# Fitting a minibinder to a bacterial dipeptidylpeptidase IV N-terminal domain-containing protein

A binder at this site faces mixed chemistry. The strands and loops of the target, a bacterial dipeptidylpeptidase IV N-terminal domain-containing protein, place leucine, valine and proline beside polar and charged groups. The problem is to cover the nonpolar surfaces without leaving polar atoms cut off from both water and hydrogen-bonding partners.

Target sequence: MGISDKNEIIYLAYDSVVEYESVDYTVIARSNISNPVLSYLLYDLDCKGAKKYLWYDKKEHKIALMDMKKDASSFDPASYRLILNDNFHRQSEKKEGVPLLYQAAYDIFVSADGNSIAVRESLNGNKTLYEGVFVKPSRLNIYPYLS

Starting binder, 91 residues: NNLFDDDYFSEFIKKLGSMLYYNPDKFKEEINKYTEEEYQNSKQFIKSFYEYILKYLEKAELDPEEKEKLEEILKILKEILEKIVEIREEQ

Folding the sequences together gives this model.
């Protein structure tokens, strides 16, 4: 059970299913977030309107499952250590339509115990915050959509 | 060169290029659906990424295969940029 090869999440198609803790989420969007040194994937997941965000660090081979915070200003960075602040190119695509393309600043934070992650995107003064936990690959079940 | 070895990165840019080439009416329709903010962000992305790749290509140490891949991406970016500006900023 669960994935044994982290490469299984690199090429998830729209409508693929990610199961975590007995909840089946459908992949509804894909994003590449990259610069010359680093590359991340972000999958928007949906289960009947409940959103989750699957984060994959291609360099460190770490997987996180996160929530988007409605109010990024409520984030308390004192609980975290900033491990990265840099600019990235982001390419985001939903199943229908053209990609959204932009460059934004990213802050990546990790808790002192190493189990929690926060990712903050800053675009034109607007901040979007994702907060969550690293997950073991064995806790994810992936059902790729094969067209 | 991890950024440019990412097939996932190429997929999005090539998808836009393919739409422009094979279905320009659909491309125009989709570009016109951008909000003004989305349009300006995409335009800025394309310009900055084009300039970044140009500077990267000036390195003497690229192998021929990597150089050809990047030059193809530059061509696609330039064509996309010129067309989205035509669609959104010209009458």
């Amino acid at each position: 059970m669960g994935i044994s090869d982290k490469n299984e999440i690199i090429y998830l198609a729209y409508d693929s299913v990610v199961e975590y803790e007995s909840v089946d989420y459908t992949v509804i969007a894909r994003s590449n977030i990259s610069n010359p040194v680093l590359s991340y994937l972000l999958y928007d997941l949906d289960c009947k309107g409940a959103k989750k965000y699957l984060w994959y660090d291609k360099k460190e081979h770490k997987i996180a499952l996160m929530d988007m915070k409605k109010d990024a200003s409520s984030f308390d960075p004192a609980s975290y250590r900033l491990i990265l602040n840099d600019n990235f190119h982001r390419q985001s695509e939903k199943k229908e339509g053209v990609p959204l393309l932009y460059q934004a600043a990213y802050d990546i934070f990790v808790s002192a115990d190493g189990n929690s992650i926060a990712v903050r995107e800053s675009l034109n003064g607007n901040k979007t915050l994702y907060e969550g936990v690293f997950v073991k690959p064995s806790r994810l079940n992936i059902y790729p959509y094969l067209s | 060169n991890n950024l440019f070895d990412d097939d996932y990165f190429s997929e999005f840019i090539k998808k836009l290029g393919s739409m422009l080439y094979y279905n320009p009416d659909k491309f125009k329709e989709e570009i016109n659906k951008y909000t003004e903010e989305e349009y300006q962000n995409s335009k800025q992305f394309i310009k900055s990424f084009y300039e970044y790749i140009l500077k990267y290509l000036e390195k003497a140490e690229l192998d021929p295969e990597e150089k050809e891949k990047l030059e193809e991406i530059l061509k696609i970016l330039k064509e996309i940029l010129e067309k989205i500006v035509e669609i959104r900023e010209e009458q």

All structures and outcomes here are computed, so each change in binding is a prediction rather than a measurement.

## Mutant 1

Q: Binder Leu3 only grazes target Ser34, Asn35 and Pro36. Binder Ser42, in helix 3, hydrogen-bonds to the backbone of target Leu101, partly through its own backbone. What do L3F and S42V do together?

A: They are predicted to destabilize the complex, and no reliable binding pose emerges. Branched valine may crowd the close approach of the backbones, although either edit could be responsible.

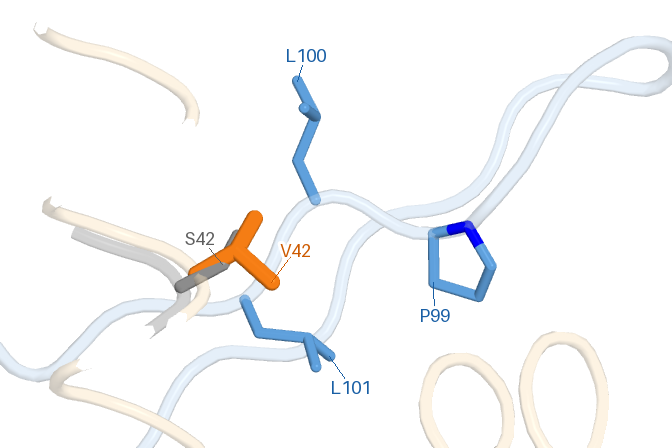
S42V beside target Pro99, Leu100 and Leu101, with the old side chain gray, the new one orange and target residues blue. Only one of the repeated predictions is pictured each time, with dashes for its possible hydrogen bonds; the description keeps to bonds found in a majority of the models.

## Mutant 2

Q: Binder Phe45, in helix 3, lies against target His89, Gln91, Leu101 and Tyr102. What happens when F45Q accompanies L3F in the lightly engaged N-terminal loop?

A: The pair is predicted to destabilize the complex greatly. The binder's placement becomes uncertain, plausibly because glutamine cannot replace the ring's broad nonpolar face, but L3F may contribute.

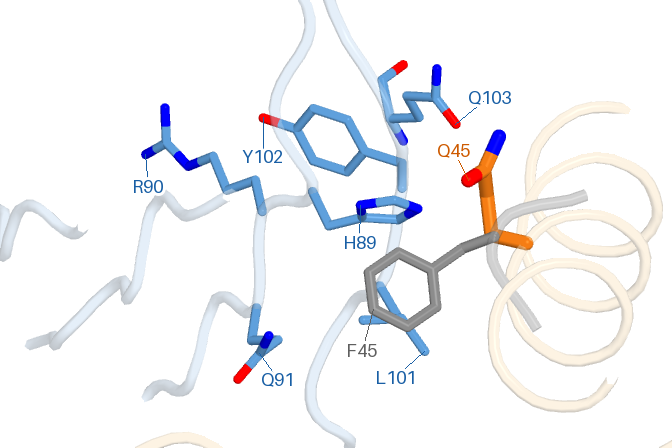
F45Q among target His89, Gln91, Leu101 and Tyr102.

## Mutant 3

Q: How does S42R fare alone, where the binder's serine bonds to the backbone of target Leu101?

A: Arginine is predicted to destabilize the complex. No dependable pose is found, but a long, charged side chain probably fits poorly where the chains run so close.

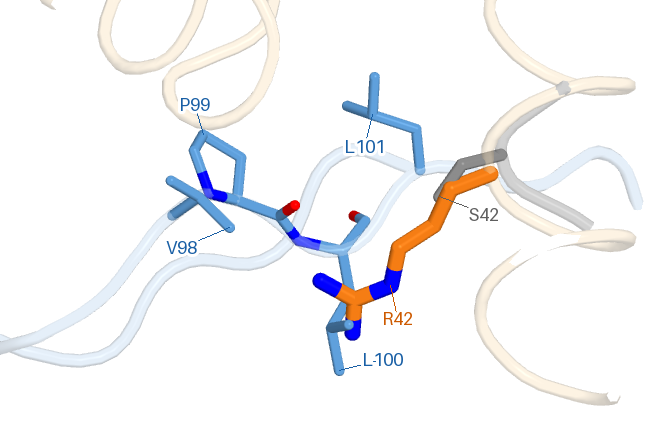
S42R near target Val98, Pro99, Leu100 and Leu101.

## Mutant 4

Q: Binder Asn41, in helix 3, rests on target Tyr102 and hydrogen-bonds to target Asn124. What follows from N41D?

A: A large destabilization is predicted, with no trustworthy pose. Aspartate has nearly the same shape, so the likely cost is its negative charge or the loss of the amide's hydrogen-bond donor.

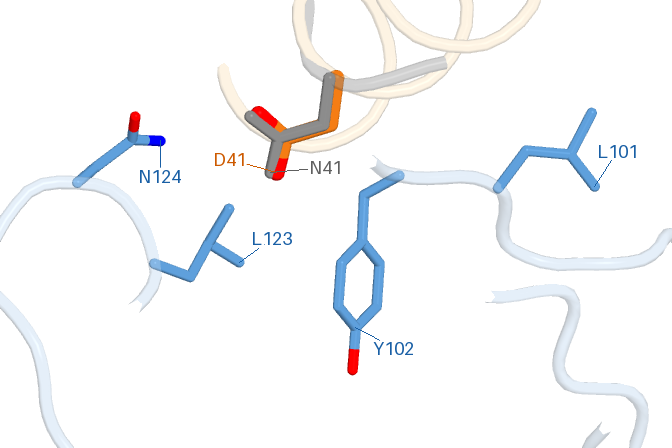
N41D beside target Tyr102, Leu123 and Asn124.

## Mutant 5

Q: Binder Phe12, in helix 1, touches target Gln91, Glu93 and Pro99, while binder Ser42 bonds to the backbone of target Leu101. What is the effect of F12Q with S42A?

A: These edits are predicted to stabilize the complex greatly, and both carry forward in the best design so far. Binder Gln12 touches target Gln91 and Glu93, hydrogen-bonding to the latter. Binder Ala42 keeps the bond between backbones and packs against target Leu101. An amide plausibly suits the polar patch and a methyl group the leucine, though this mutant cannot divide the credit.

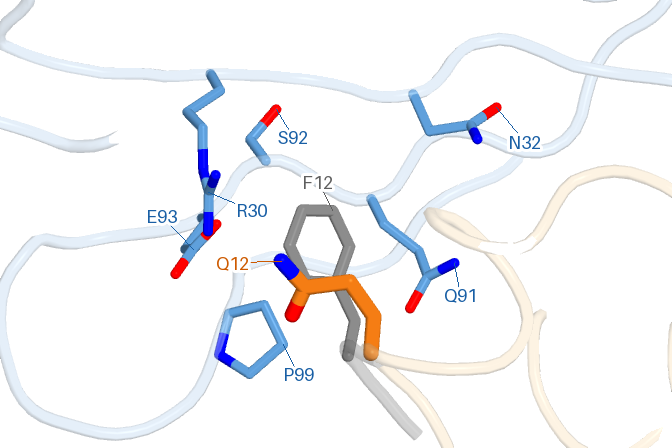
F12Q near target Gln91, Glu93 and Pro99.

## Mutant 6

Q: Binder Lys15, in helix 1, forms a salt bridge with target Glu93, and binder Phe45 covers the patch around target His89 and Leu101. What do K15R and F45Q do?

A: The prediction is a much less stable complex, without a settled pose. Arginine preserves the charge, and F45Q also appears in mutant 2, so suspicion falls on the missing ring.

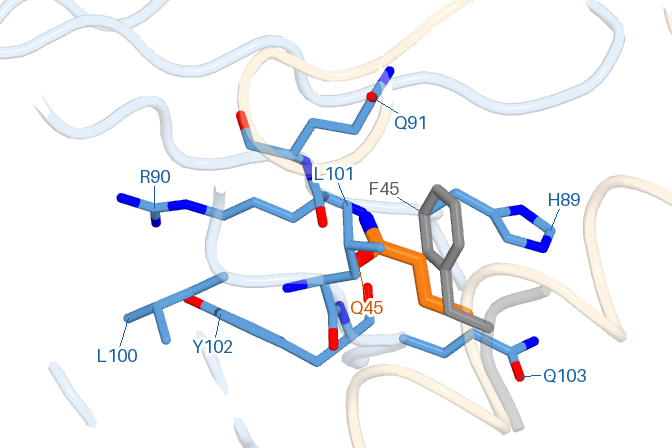
F45Q facing target His89, Gln91, Leu101 and Tyr102.

## Mutant 7

Q: Binder Ser48 hydrogen-bonds to target His89 and Gln103, a helical turn from where binder Phe45 meets the same histidine. How do F45E and S48I fare?

A: Together they are predicted to destabilize the complex severely, leaving its arrangement unclear. Glutamate may bury a charge, and isoleucine cannot make serine's side-chain hydrogen bonds. Either could account for the loss.

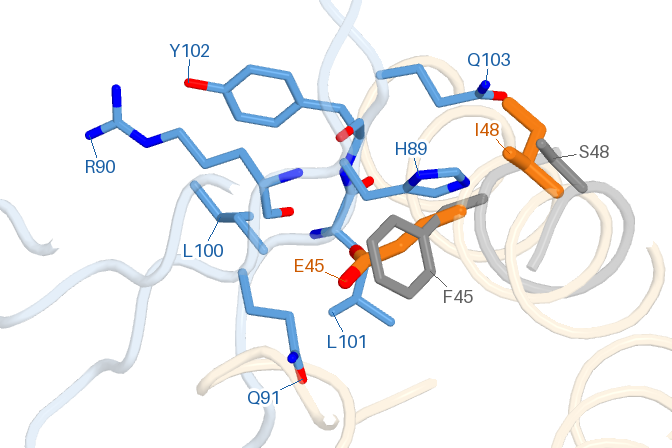
F45E and S48I near target His89, Leu101, Tyr102 and Gln103.

## Mutant 8

Q: Binder Tyr52, further along helix 3, leans on target Pro36. What does Y52E do?

A: It is predicted to stabilize the complex and joins F12Q and S42A in the best design so far. Glu52 itself only brushes target Pro36 and His89. However, binder Asn2 now packs against that proline and hydrogen-bonds to its backbone, while binder Leu3 forms a backbone hydrogen bond with target Asn35. Removing the bulky ring may let the binder's N-terminal loop settle there.

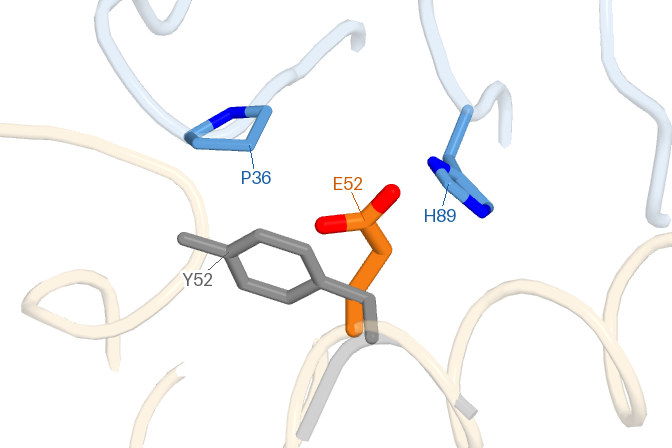
Y52E beside target Pro36 and His89.

## Mutant 9

Q: Binder Ala42 sits against target Leu101, their backbones hydrogen-bonded. What happens with A42R?

A: This edit is predicted to destabilize the complex sharply, and no credible pose remains. As in mutant 3, arginine probably needs more room than the position offers.

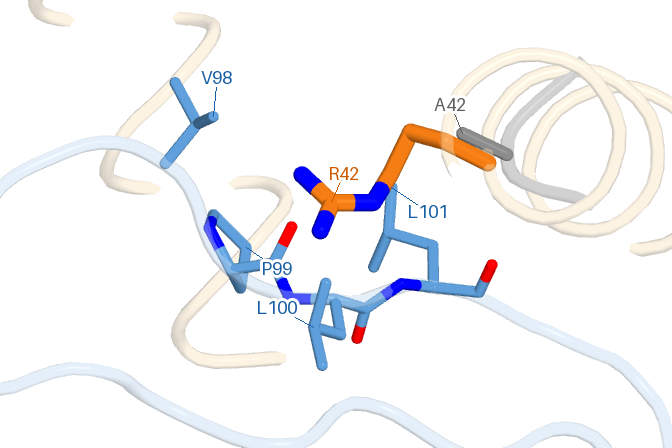
A42R near target Val98, Pro99, Leu100 and Leu101.

## Mutant 10

Q: Binder Glu30, in helix 2, contacts target Gly97 and Val98. What if E30D accompanies A42R, which replaces the alanine against target Leu101?

A: Strong destabilization is again predicted, with the pose unresolved. A42R does comparable harm alone, so little can be inferred about shortening the acidic side chain.

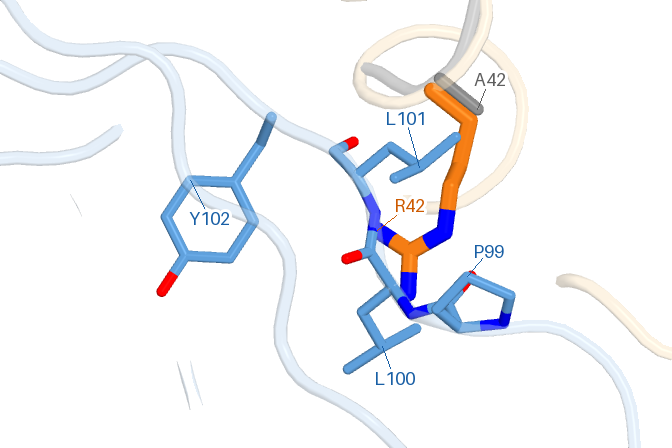
A42R beside target Pro99, Leu100, Leu101 and Tyr102.

## Mutant 11

Q: Binder Asn41 engages target Tyr102 and Asn124, and its neighbor Ala42 meets target Leu101. What comes of N41S with A42M?

A: The complex is predicted to be far less stable, and the binder cannot be placed reliably. Serine may fall short of target Asn124, while methionine may push the backbones apart, but the effects are not separated.

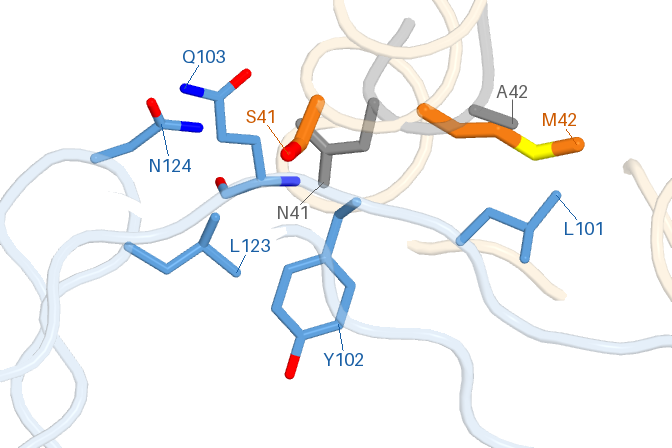
N41S and A42M near target Leu101, Tyr102 and Asn124.

## Mutant 12

Q: Binder Asn1 touches target Lys58, whereas binder Leu77, in helix 4, has no lasting target contact. What do N1S and L77I do?

A: They are predicted to destabilize the complex. Neither new residue holds onto the target, and binder Asn2 loses target Pro36 and Val37, although binder Leu3 and Phe45 gain contact with target Pro36 and Gln91, respectively. A shifted N-terminal loop or altered packing within the binder could be the cause.

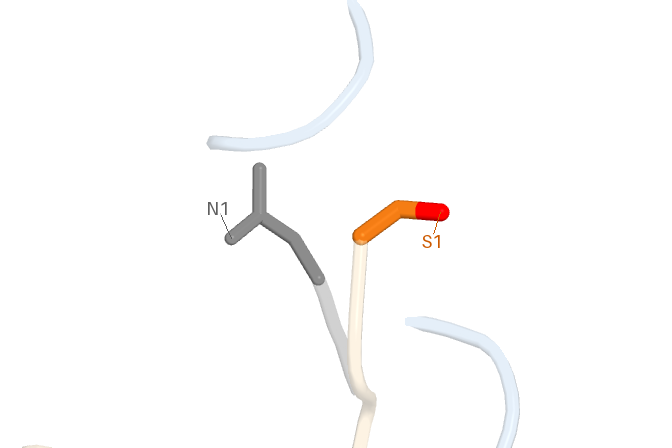
N1S, with no target residue near enough to draw.

## Mutant 13

Q: From a loop, binder Tyr34 covers target Val98 and Leu100 and hydrogen-bonds to the backbone of target Pro99. How does Y34K fare?

A: Lysine is predicted to destabilize the complex greatly. It merely skims those residues. Binder Tyr8 gains target Leu41 but loses its hydrogen bond to target Glu93, and binder Phe9 leaves target Gln91. The nonpolar stretch around target Pro99 seems to prefer a broad ring to a flexible, charged chain.

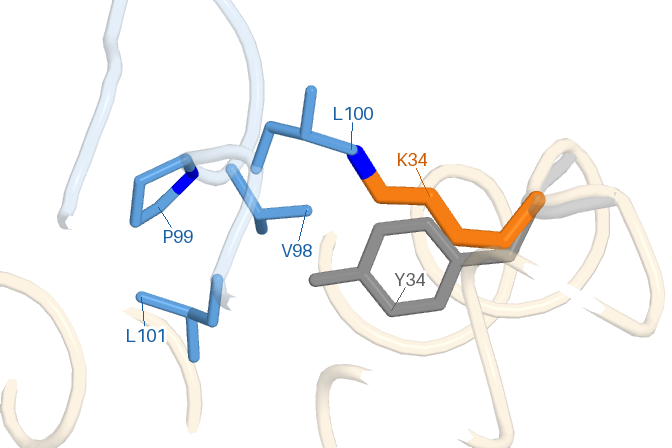
Y34K beside target Val98, Pro99 and Leu100.

## Mutant 14

Q: What does N41F do, given that the binder's asparagine touches target Tyr102 and hydrogen-bonds to target Asn124?

A: A less stable complex is predicted. Phenylalanine contacts target Tyr102, Leu123 and Asn124, but the added packing apparently does not repay the lost hydrogen bond.

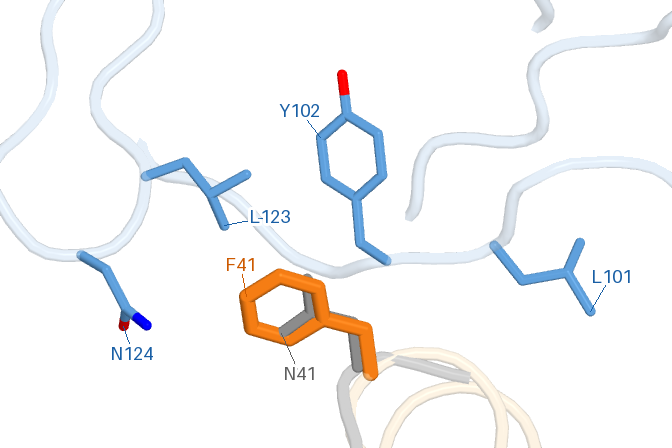
N41F among target Tyr102, Leu123 and Asn124.

## Mutant 15

Q: Binder Asn1 meets target Lys58, and binder Ser48 rests on target His89, hydrogen-bonding to it and to target Gln103. What results from N1Q with S48Y?

A: Predicted stability is about unchanged, and neither edit is kept. Binder Tyr48 contacts target His89 without the hydrogen bonds, and binder Gln1 grazes target Pro36. Binder Phe45 and Phe49 gain target Gln91 and His89, respectively, while binder Asn2 releases target Pro36 and Val37. The gains and losses may cancel.

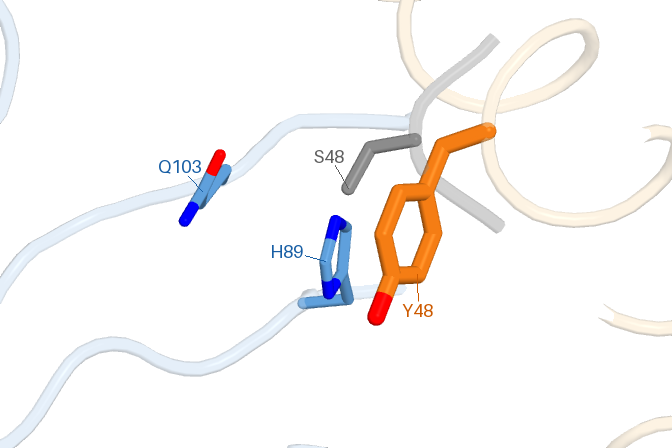
S48Y beside target His89 and Gln103.

## Mutant 16

Q: In the best design so far, Phe45 lies against target His89, Arg90, Leu101 and Tyr102. What does F45R do alone?

A: It is predicted to destabilize the complex heavily, leaving no convincing pose. Positive charge near target Arg90 may hurt, but the glutamine and glutamate mutants suggest a shared cause in lost aromatic packing.

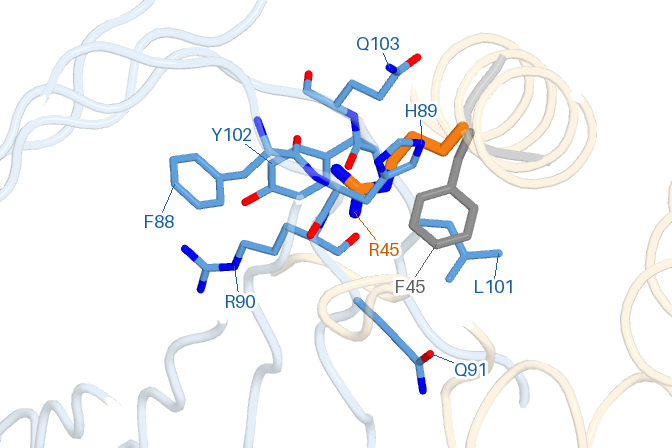
F45R among target His89, Arg90, Leu101 and Tyr102.

## Mutant 17

Q: A42S restores the starting serine where the binder's alanine meets target Leu101. What is the effect?

A: The reversal is predicted to destabilize the complex. Serine retains the backbone bond and the packing, but binder Asn1 loses target Lys58 and binder Asp6 loses its hydrogen bond to target Asn32. Local contacts do not explain the difference; alanine may favor the helix or be easier to bury. This supports a contribution from S42A in mutant 5.

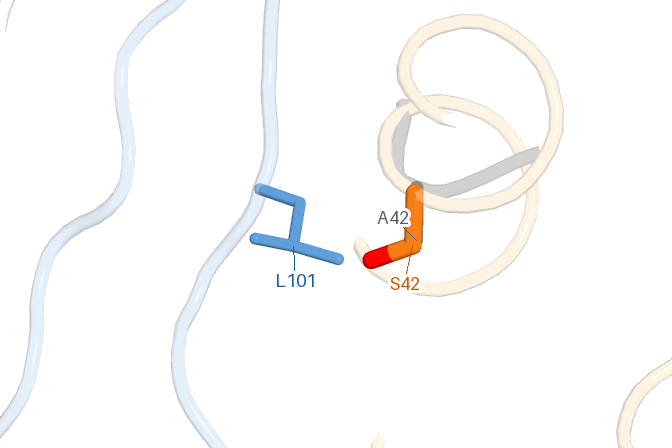
A42S beside target Leu101.

## Mutant 18

Q: Binder Ala42 and Phe45 both touch target Leu101, and the ring also reaches target His89, Arg90 and Tyr102. How do A42L and F45Y fare?

A: The combination is predicted to destabilize the complex. Binder Leu42 still touches target Leu101 but loses the backbone bond, while binder Tyr45 keeps most of the ring's contacts and hydrogen-bonds to target Gln91. Binder Asn1 and Asn2 lose contacts, and binder Glu11 approaches the like-charged target Glu93. Leucine's bulk may shift the binder, though tyrosine's effect is not isolated.

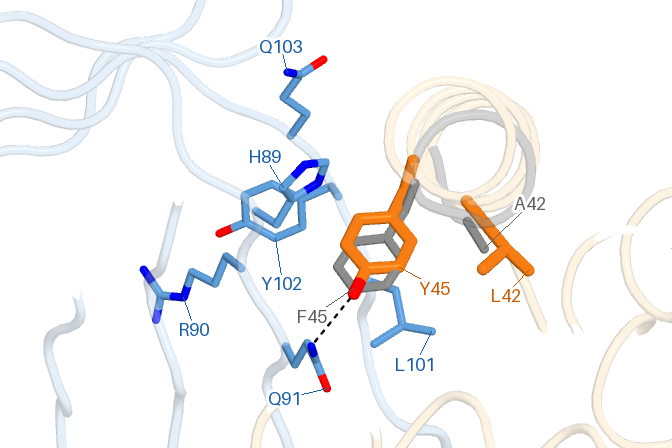
A42L and F45Y near target His89, Gln91, Leu101 and Tyr102.

## What this target wants from a binder

The best design overall is mutant 8, carrying F12Q, S42A and Y52E. Its interface is modelled with confidence, and its complex is predicted to be far more stable than the starting one.

Final sequence: NNLFDDDYFSEQIKKLGSMLYYNPDKFKEEINKYTEEEYQNAKQFIKSFYEEILKYLEKAELDPEEKEKLEEILKILKEILEKIVEIREEQ

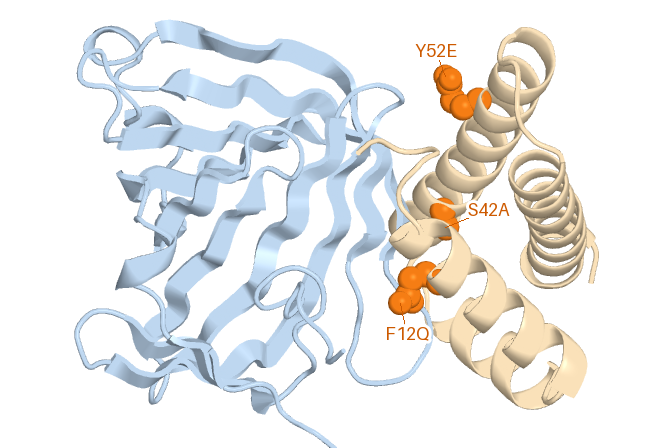
The final complex, with the target pale blue, the binder pale orange and the side chains changed by F12Q, S42A and Y52E as orange spheres.

The predictions favor a binder that closely follows the target from Val98 to Tyr102. On the binder, that means a small alanine at 42 for the backbone bond to target Leu101, an aromatic ring at 45, tyrosine at 34 over target Val98 and Leu100, and a neutral asparagine at 41 to hydrogen-bond with target Asn124.

Around that core, they favor glutamate over tyrosine at binder position 52, apparently leaving room for the N-terminal loop. Glutamine at 12 accompanies a large predicted gain but is never tested alone, and position 48 appears to accept serine or tyrosine. The predictions disfavor bulk at 42, charged or nonaromatic polar replacements at 45, lysine at 34 and loss of the amide at 41.